# Varying a nanobody against the flagellar chaperone FliS

An arginine, with its long stem and flat, positively charged tip, sits among the helices of our target, the flagellar secretion chaperone FliS from Bdellovibrionota. We follow a nanobody directed at this helical surface. All structures and binding effects described here come from computation, and none is an experimental observation.

Target sequence: MAGPYGANQYKQTSIMTASKGQILLMLYEAAIRNVKKASLAIEKNDMVTKGTSIGKAHDILNELVNTLDFEVGGNIAQELERLYSFMIETLIKANIENSKDKLANIQHLLETLLEGWRGAVMQVNKSTAAK

Starting nanobody: QVQLVESGGGLVQAGGSLRLSCAASGRALGMYAFGWFRRAPGKEREFVATINWFDGYTFYTDSVKGRFTISRDHAKNTVSLQMNSLRPEDTAVYYCAARPLLLDLTSEESVKYWGQGTRVTVSA

In silico complex, binder last:
Amino acid sequence: MAGPYGANQYKQTSIMTASKGQILLMLYEAAIRNVKKASLAIEKNDMVTKGTSIGKAHDILNELVNTLDFEVGGNIAQELERLYSFMIETLIKANIENSKDKLANIQHLLETLLEGWRGAVMQVNKSTAAK
Amino acid sequence: QVQLVESGGGLVQAGGSLRLSCAASGRALGMYAFGWFRRAPGKEREFVATINWFDGYTFYTDSVKGRFTISRDHAKNTVSLQMNSLRPEDTAVYYCAARPLLLDLTSEESVKYWGQGTRVTVSA
């Protein structure tokens, strides 16, 4: 189900082939899994798992920043870079503070973006498969 | 769901100042940019200014740069537009707007929630 974001703007941000779209979805899903794992680890006072999971989410967010194409994406890519940077900063604070609330904030942002990306990737796949 | 309530409009002489306020309520405000559009008599609604809730990044239409300042207050859940050096052509109904991130920041079609509007009249 499409969230508040239309598929057209997501297509403009990433001129994607089907394979690039699947990699993007996988990165989002992995980031979300690690943020959830870190939150659970905080509940269990498992600081090793918390640290490992936050580290993986941090690496994935940096990879997402590296995927941005500012010549193609323009203002939308700039806004996305700022959003990823905000999530990275929040992730660092969550690690220091053991804050599940900050992790939940990051999770909600990623899930909203993933919903939008899923709509765009599905449209690209249908176009390539149509003939 | 986001709700927006404007205040602060009125009548002012050219060269004067007004401060508009928009009270925002709802969930996940961090996924929105908030801003102002205006509709002058007989014209279509046009973009004025926007501010990202999460990081405070701002963007202004050219005709208001240097005169208008948009700001946000996380503690009060408000977005404000300080309008200085007002001109008669600034006369319009001003609308607070909430736009989901990653949509065209100046298009009214990107706006998901609107306020009721507040009238600003600038007399010569």

Residues are numbered sequentially along each chain, not by an antibody scheme. Each trial mutates the incumbent, the best design so far, and is judged against it.

## Trial 1: A28→D

The starting nanobody cannot be placed reliably on FliS, so A28 in its CDR1 loop has no assignable contacts. Aspartate here is expected to enhance affinity, and the variant becomes the incumbent.

D28 rests against target H108 and forms a hydrogen bond with it. Alanine's methyl group cannot make such a bond, so the carboxylate probably helps anchor the loop.

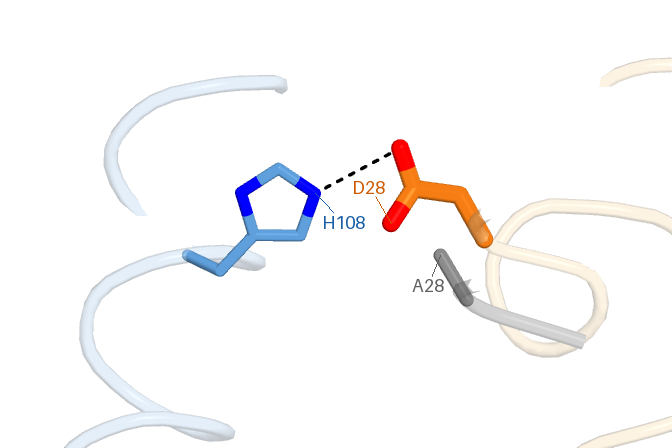
A28→D beside target H108, with the old side chain in gray, the new one in orange and the target in blue. Here and below, any dashes link polar atoms that lie close in one sampled model; the discussion ignores those that don't recur across predictions.

## Trial 2: Y57→E and R99→Y

In the incumbent, Y57 of CDR2 lies against target R82, and R99 of CDR3 forms a salt bridge with target E79. Predicted affinity decreases sharply, and both mutations are dropped.

No dependable binding geometry emerges. Tyrosine cannot replace the charge of R99, and glutamate lacks the ring of Y57, so either loss could be responsible.

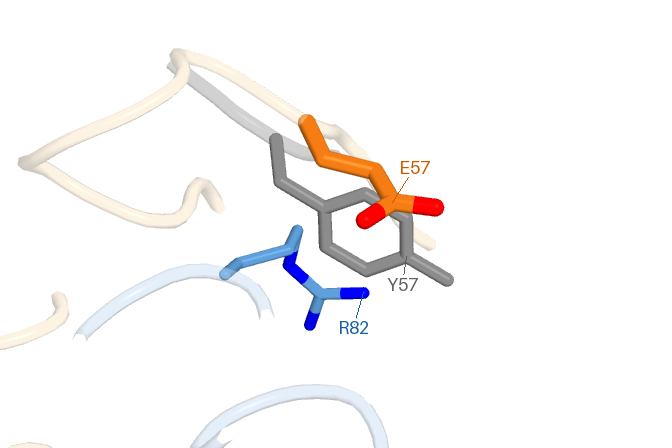
Y57→E near target R82, with the variant overlaid on the incumbent's pose.

## Trial 3: S110→Y

S110 in CDR3 has no consistent partner on FliS. Tyrosine is predicted to destabilize the complex greatly, so serine stays.

The variant's placement is uncertain, and the contacts do not explain the loss. Serine may help maintain the shape of CDR3.

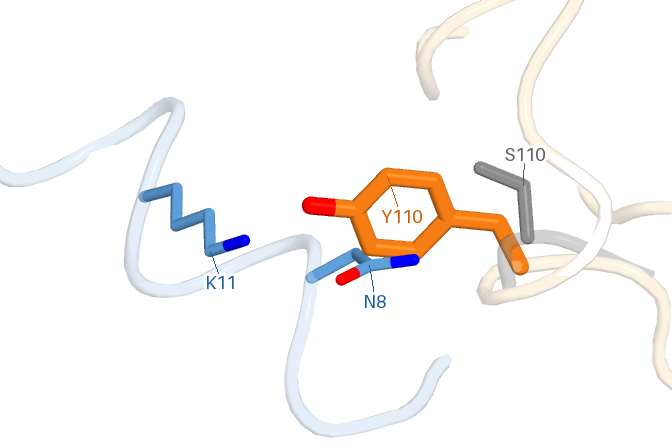
S110→Y overlaid on the incumbent's pose, with target N8 and K11.

## Trial 4: L105→S and S110→N

Both mutations fall in CDR3, where L105 leans on target N75 and S110 makes no lasting contact. This variant is expected to be a much weaker binder and is set aside.

Its new contacts cannot be assigned. Serine offers less packing surface than leucine, but the previous trial suggests that replacing S110 could also account for the result.

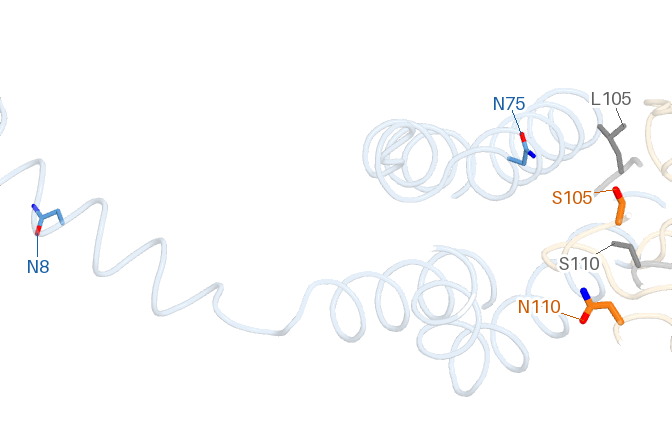
L105→S and S110→N, with target N8 and N75.

## Trial 5: D104→F

D104 in CDR3 only grazes target I76. The phenylalanine variant is inferior by the score, and the incumbent stands.

An aromatic ring might seem a natural neighbor for isoleucine, yet no reliable complex is predicted. The loop may prefer a small, charged residue here.

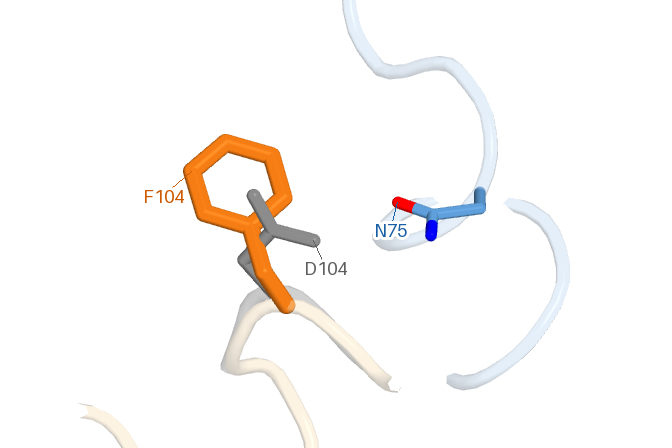
D104→F beside target N75.

## Trial 6: D55→Y and P100→F

D55 in CDR2 forms a salt bridge with target R82, while P100 in CDR3 sits against target Y5. Together the mutations are expected to reduce affinity severely, and neither is kept.

The nanobody's orientation becomes uncertain. Removing the charge pair is one plausible cause, and losing proline's restraint on the backbone is another.

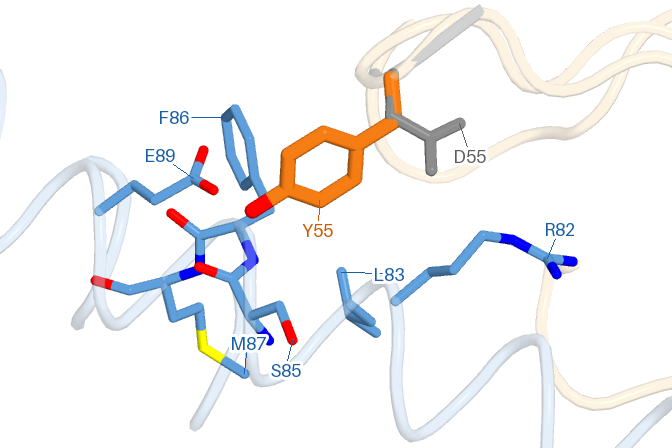
D55→Y overlaid on the incumbent's pose, among target residues including R82, F86 and E89.

## Trial 7: G30→Q and Y57→F

G30 in CDR1 has no regular contact with FliS, and Y57 in CDR2 rests on target R82. Predicted affinity increases, and both mutations enter the incumbent.

Q30 hydrogen-bonds to target N105 and lies against target L109, while F57 keeps a ring on R82. The pose also shifts: binder M31 and P100 lose their packing against target Y5, as does binder L103 against target Q9. Glutamine's reach is an attractive explanation, although this trial does not separate the two mutations.

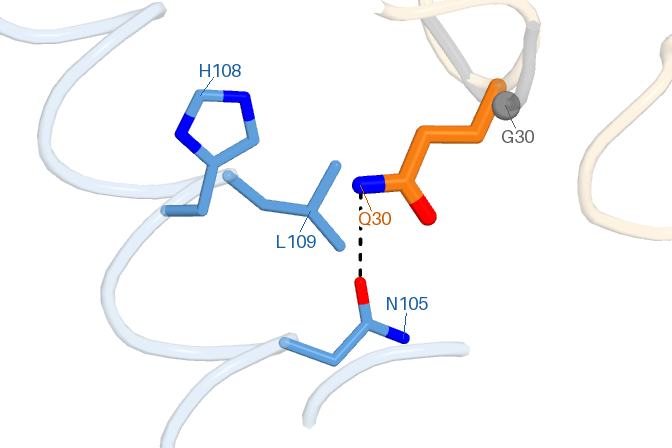
G30→Q with target N105, H108 and L109.

## Trial 8: Q30→H

Binder Q30 provides a hydrogen bond to target N105 and packing against L109. Histidine is predicted to destabilize the complex, so glutamine remains.

H30 still meets L109, but the hydrogen bond is gone. A flexible side chain ending in an amide probably reaches N105 more easily than a rigid ring does.

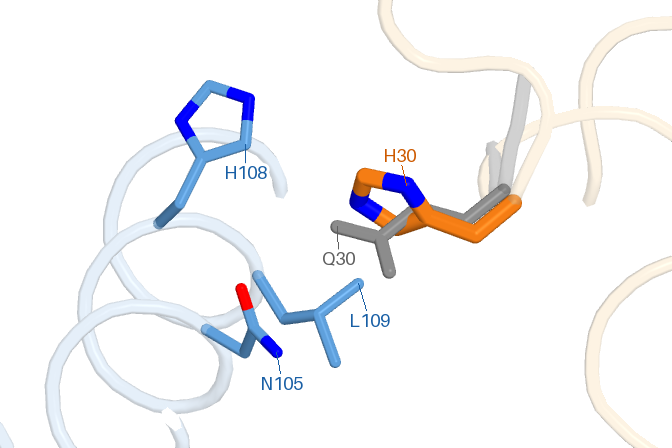
Q30→H with target N105, H108 and L109.

## Trial 9: Q30→Y and L102→K

Q30 engages target N105 and L109. L102 in CDR3 nestles among target I76, E79 and L80, with a backbone hydrogen bond to E79. By the score, the double mutant is far inferior, and it is discarded.

There is no trustworthy structure to inspect. Lysine could in principle pair with E79, but it would also bring charge close to nonpolar I76 and L80. Tyrosine may additionally forfeit the bond to N105.

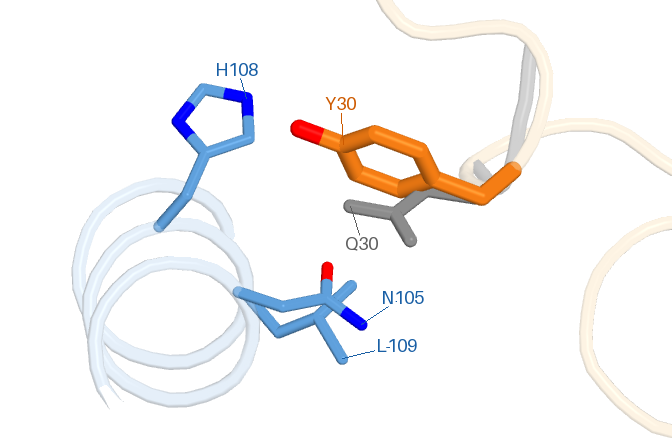
Q30→Y overlaid on the incumbent's pose, near target N105, H108 and L109.

## Trial 10: N52→A and L103→T

N52 in CDR2 brushes target E79 and R82, and L103 in CDR3 has marginal contact with target I76 and E79. The variant is expected to be a much stronger binder and takes over as the incumbent.

A52 skims R82, and T103 keeps the same light contacts as leucine, so the contacts do not explain the gain. Smaller side chains may let neighboring residues settle more comfortably, but neither mutation can be credited alone.

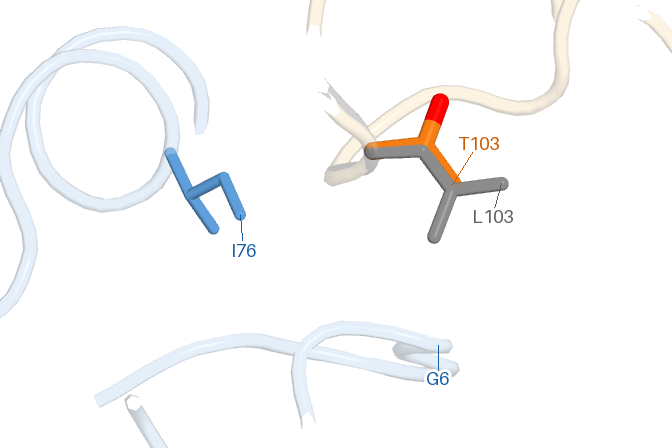
L103→T near target G6 and I76, with the previous binder overlaid on the new pose.

## Trial 11: T103→I

Binder T103 lies just within reach of target I76 and E79. With isoleucine, predicted affinity decreases, and threonine is retained.

I103 makes the same faint contacts, which leaves the cause open. Given that the earlier leucine was also large and nonpolar, this position may favor something smaller or more polar.

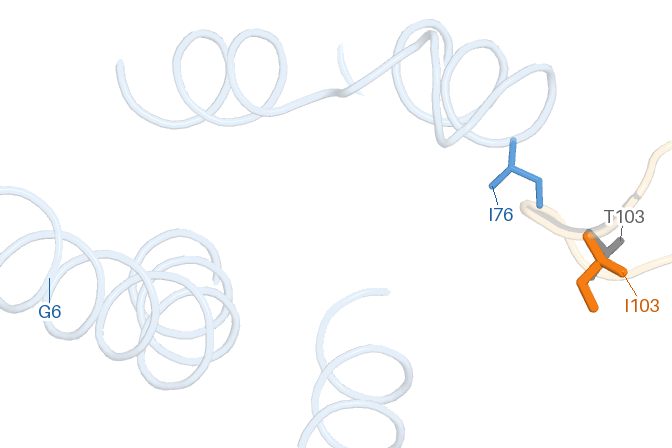
T103→I with target G6 and I76.

## Trial 12: F54→L and L105→P

F54 in CDR2 presses against target R82, L83 and F86, and L105 in CDR3 meets target N75. The pair is predicted to destabilize the complex severely and is not carried forward.

The binding mode is unresolved. Leucine may cover the patch less fully than a broad aromatic ring, while proline could distort CDR3.

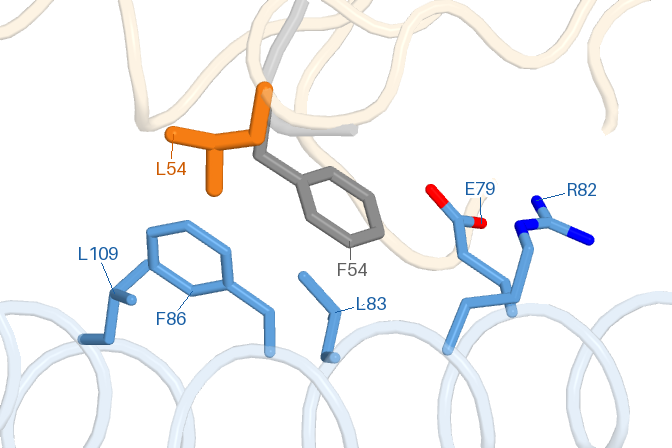
F54→L among target E79, R82, L83, F86 and L109.

## Trial 13: D55→N

Binder D55 pairs its negative charge with target R82. Asparagine is expected to reduce affinity greatly, so aspartate stays.

N55 makes only glancing contact with target R82 and F86, and binder D28 loses its packing against target H108. Because asparagine keeps roughly the same shape without the charge, the salt bridge appears to be important. That reading also fits the variant containing D55→Y.

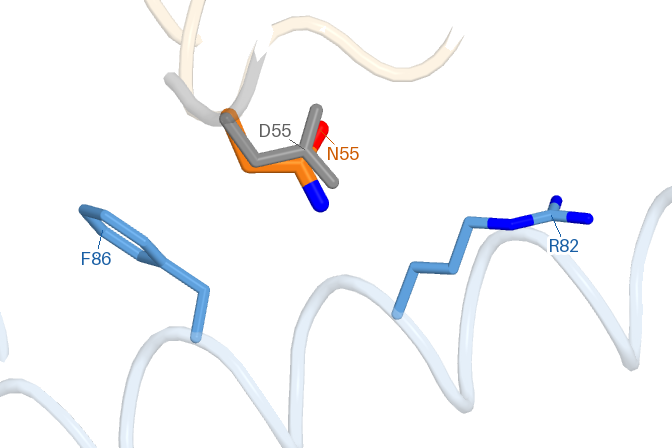
D55→N beside target R82 and F86.

## Trial 14: F57→R and S110→G

Binder F57 lies against target R82, whereas S110 has no persistent partner. Predicted affinity decreases steeply, leaving the incumbent unchanged.

The variant cannot be positioned with confidence. Arginine could repel R82, and glycine could loosen CDR3.

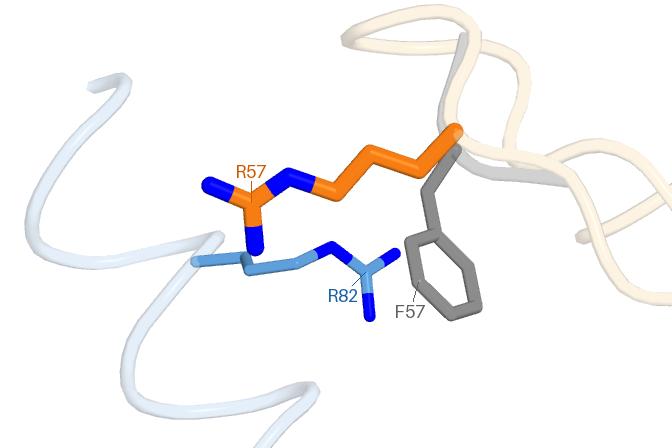
F57→R near target R82, with the variant overlaid on the incumbent's pose.

## Trial 15: D28→P

D28 in CDR1 both hydrogen-bonds to target H108 and rests against it. The proline variant is expected to be a weaker binder, and aspartate is kept.

P28 scarcely reaches H108, although binder M31 gains packing against target L113. That gain apparently fails to offset the lost bond, which neither proline nor the original alanine side chain can supply.

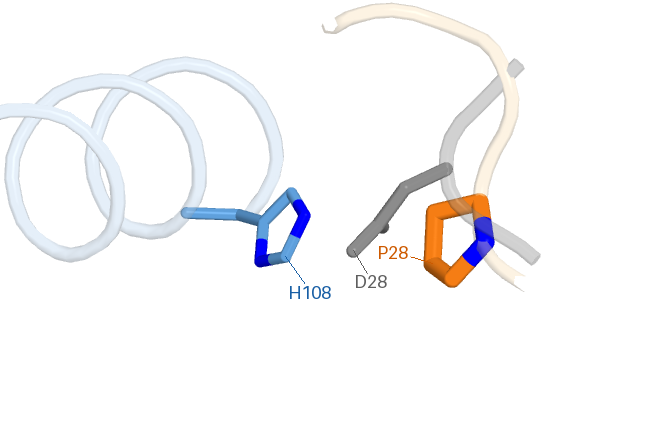
D28→P beside target H108.

## Trial 16: F57→R and D104→S

F57 in CDR2 contacts target R82, and D104 in CDR3 lightly brushes target I76. These mutations are expected to reduce affinity, and the incumbent holds.

R57 still lies against R82 but brings like charges together, a likely penalty. S104 just reaches target N75. The loss is smaller than when F57→R accompanies S110→G, suggesting that glycine adds a cost there or that S104 partly compensates here.

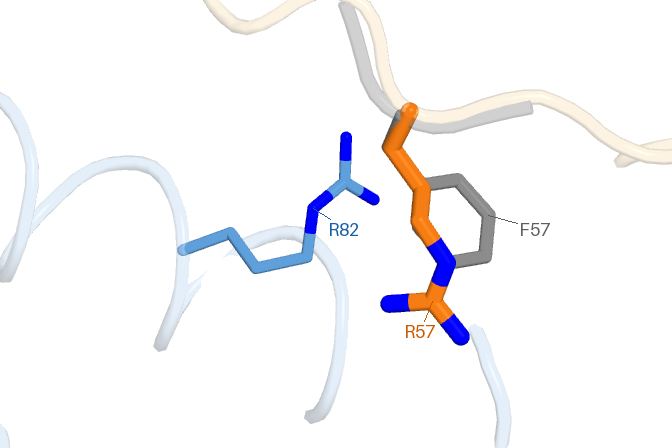
F57→R beside target R82.

## The resulting design

The best design overall comes from trial 10 and carries A28→D, G30→Q, N52→A, Y57→F and L103→T. It is expected to be a much stronger binder than the start, and its interface is predicted with confidence.

Final nanobody: QVQLVESGGGLVQAGGSLRLSCAASGRDLQMYAFGWFRRAPGKEREFVATIAWFDGFTFYTDSVKGRFTISRDHAKNTVSLQMNSLRPEDTAVYYCAARPLLTDLTSEESVKYWGQGTRVTVSA

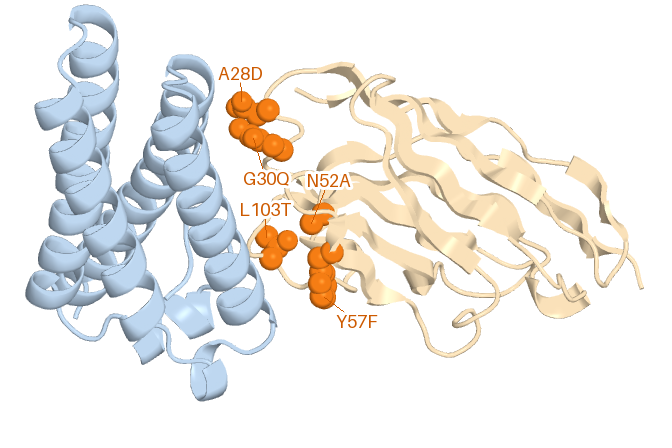
The whole final complex, with FliS in pale blue, the nanobody in pale orange and side chains that differ from the start as orange spheres.

## What FliS wants from a binder

The predictions favor complementary charges surrounded by nonpolar packing. Target R82 takes an acidic partner at binder position 55, flanked by aromatic F54 and F57, while target E79 pairs with binder R99. Binder F54, L101 and L102 gather around target L83, and binder L105 rests on target N75. Of these residues, only D55 is tested in isolation.

In CDR1, the models favor hydrogen-bonding side chains: aspartate at 28 for target H108 and glutamine at 30 for target N105, with M31 against target T112. At the margins, they prefer the compact combination of binder A52 and T103, along with the original D104 and S110.

The predictions argue against neutralizing binder D55, putting a charged residue at 57 or giving up the CDR1 hydrogen bonds. They also discourage adding bulk at 103, 104 or 110, where little direct contact does not mean freedom to mutate.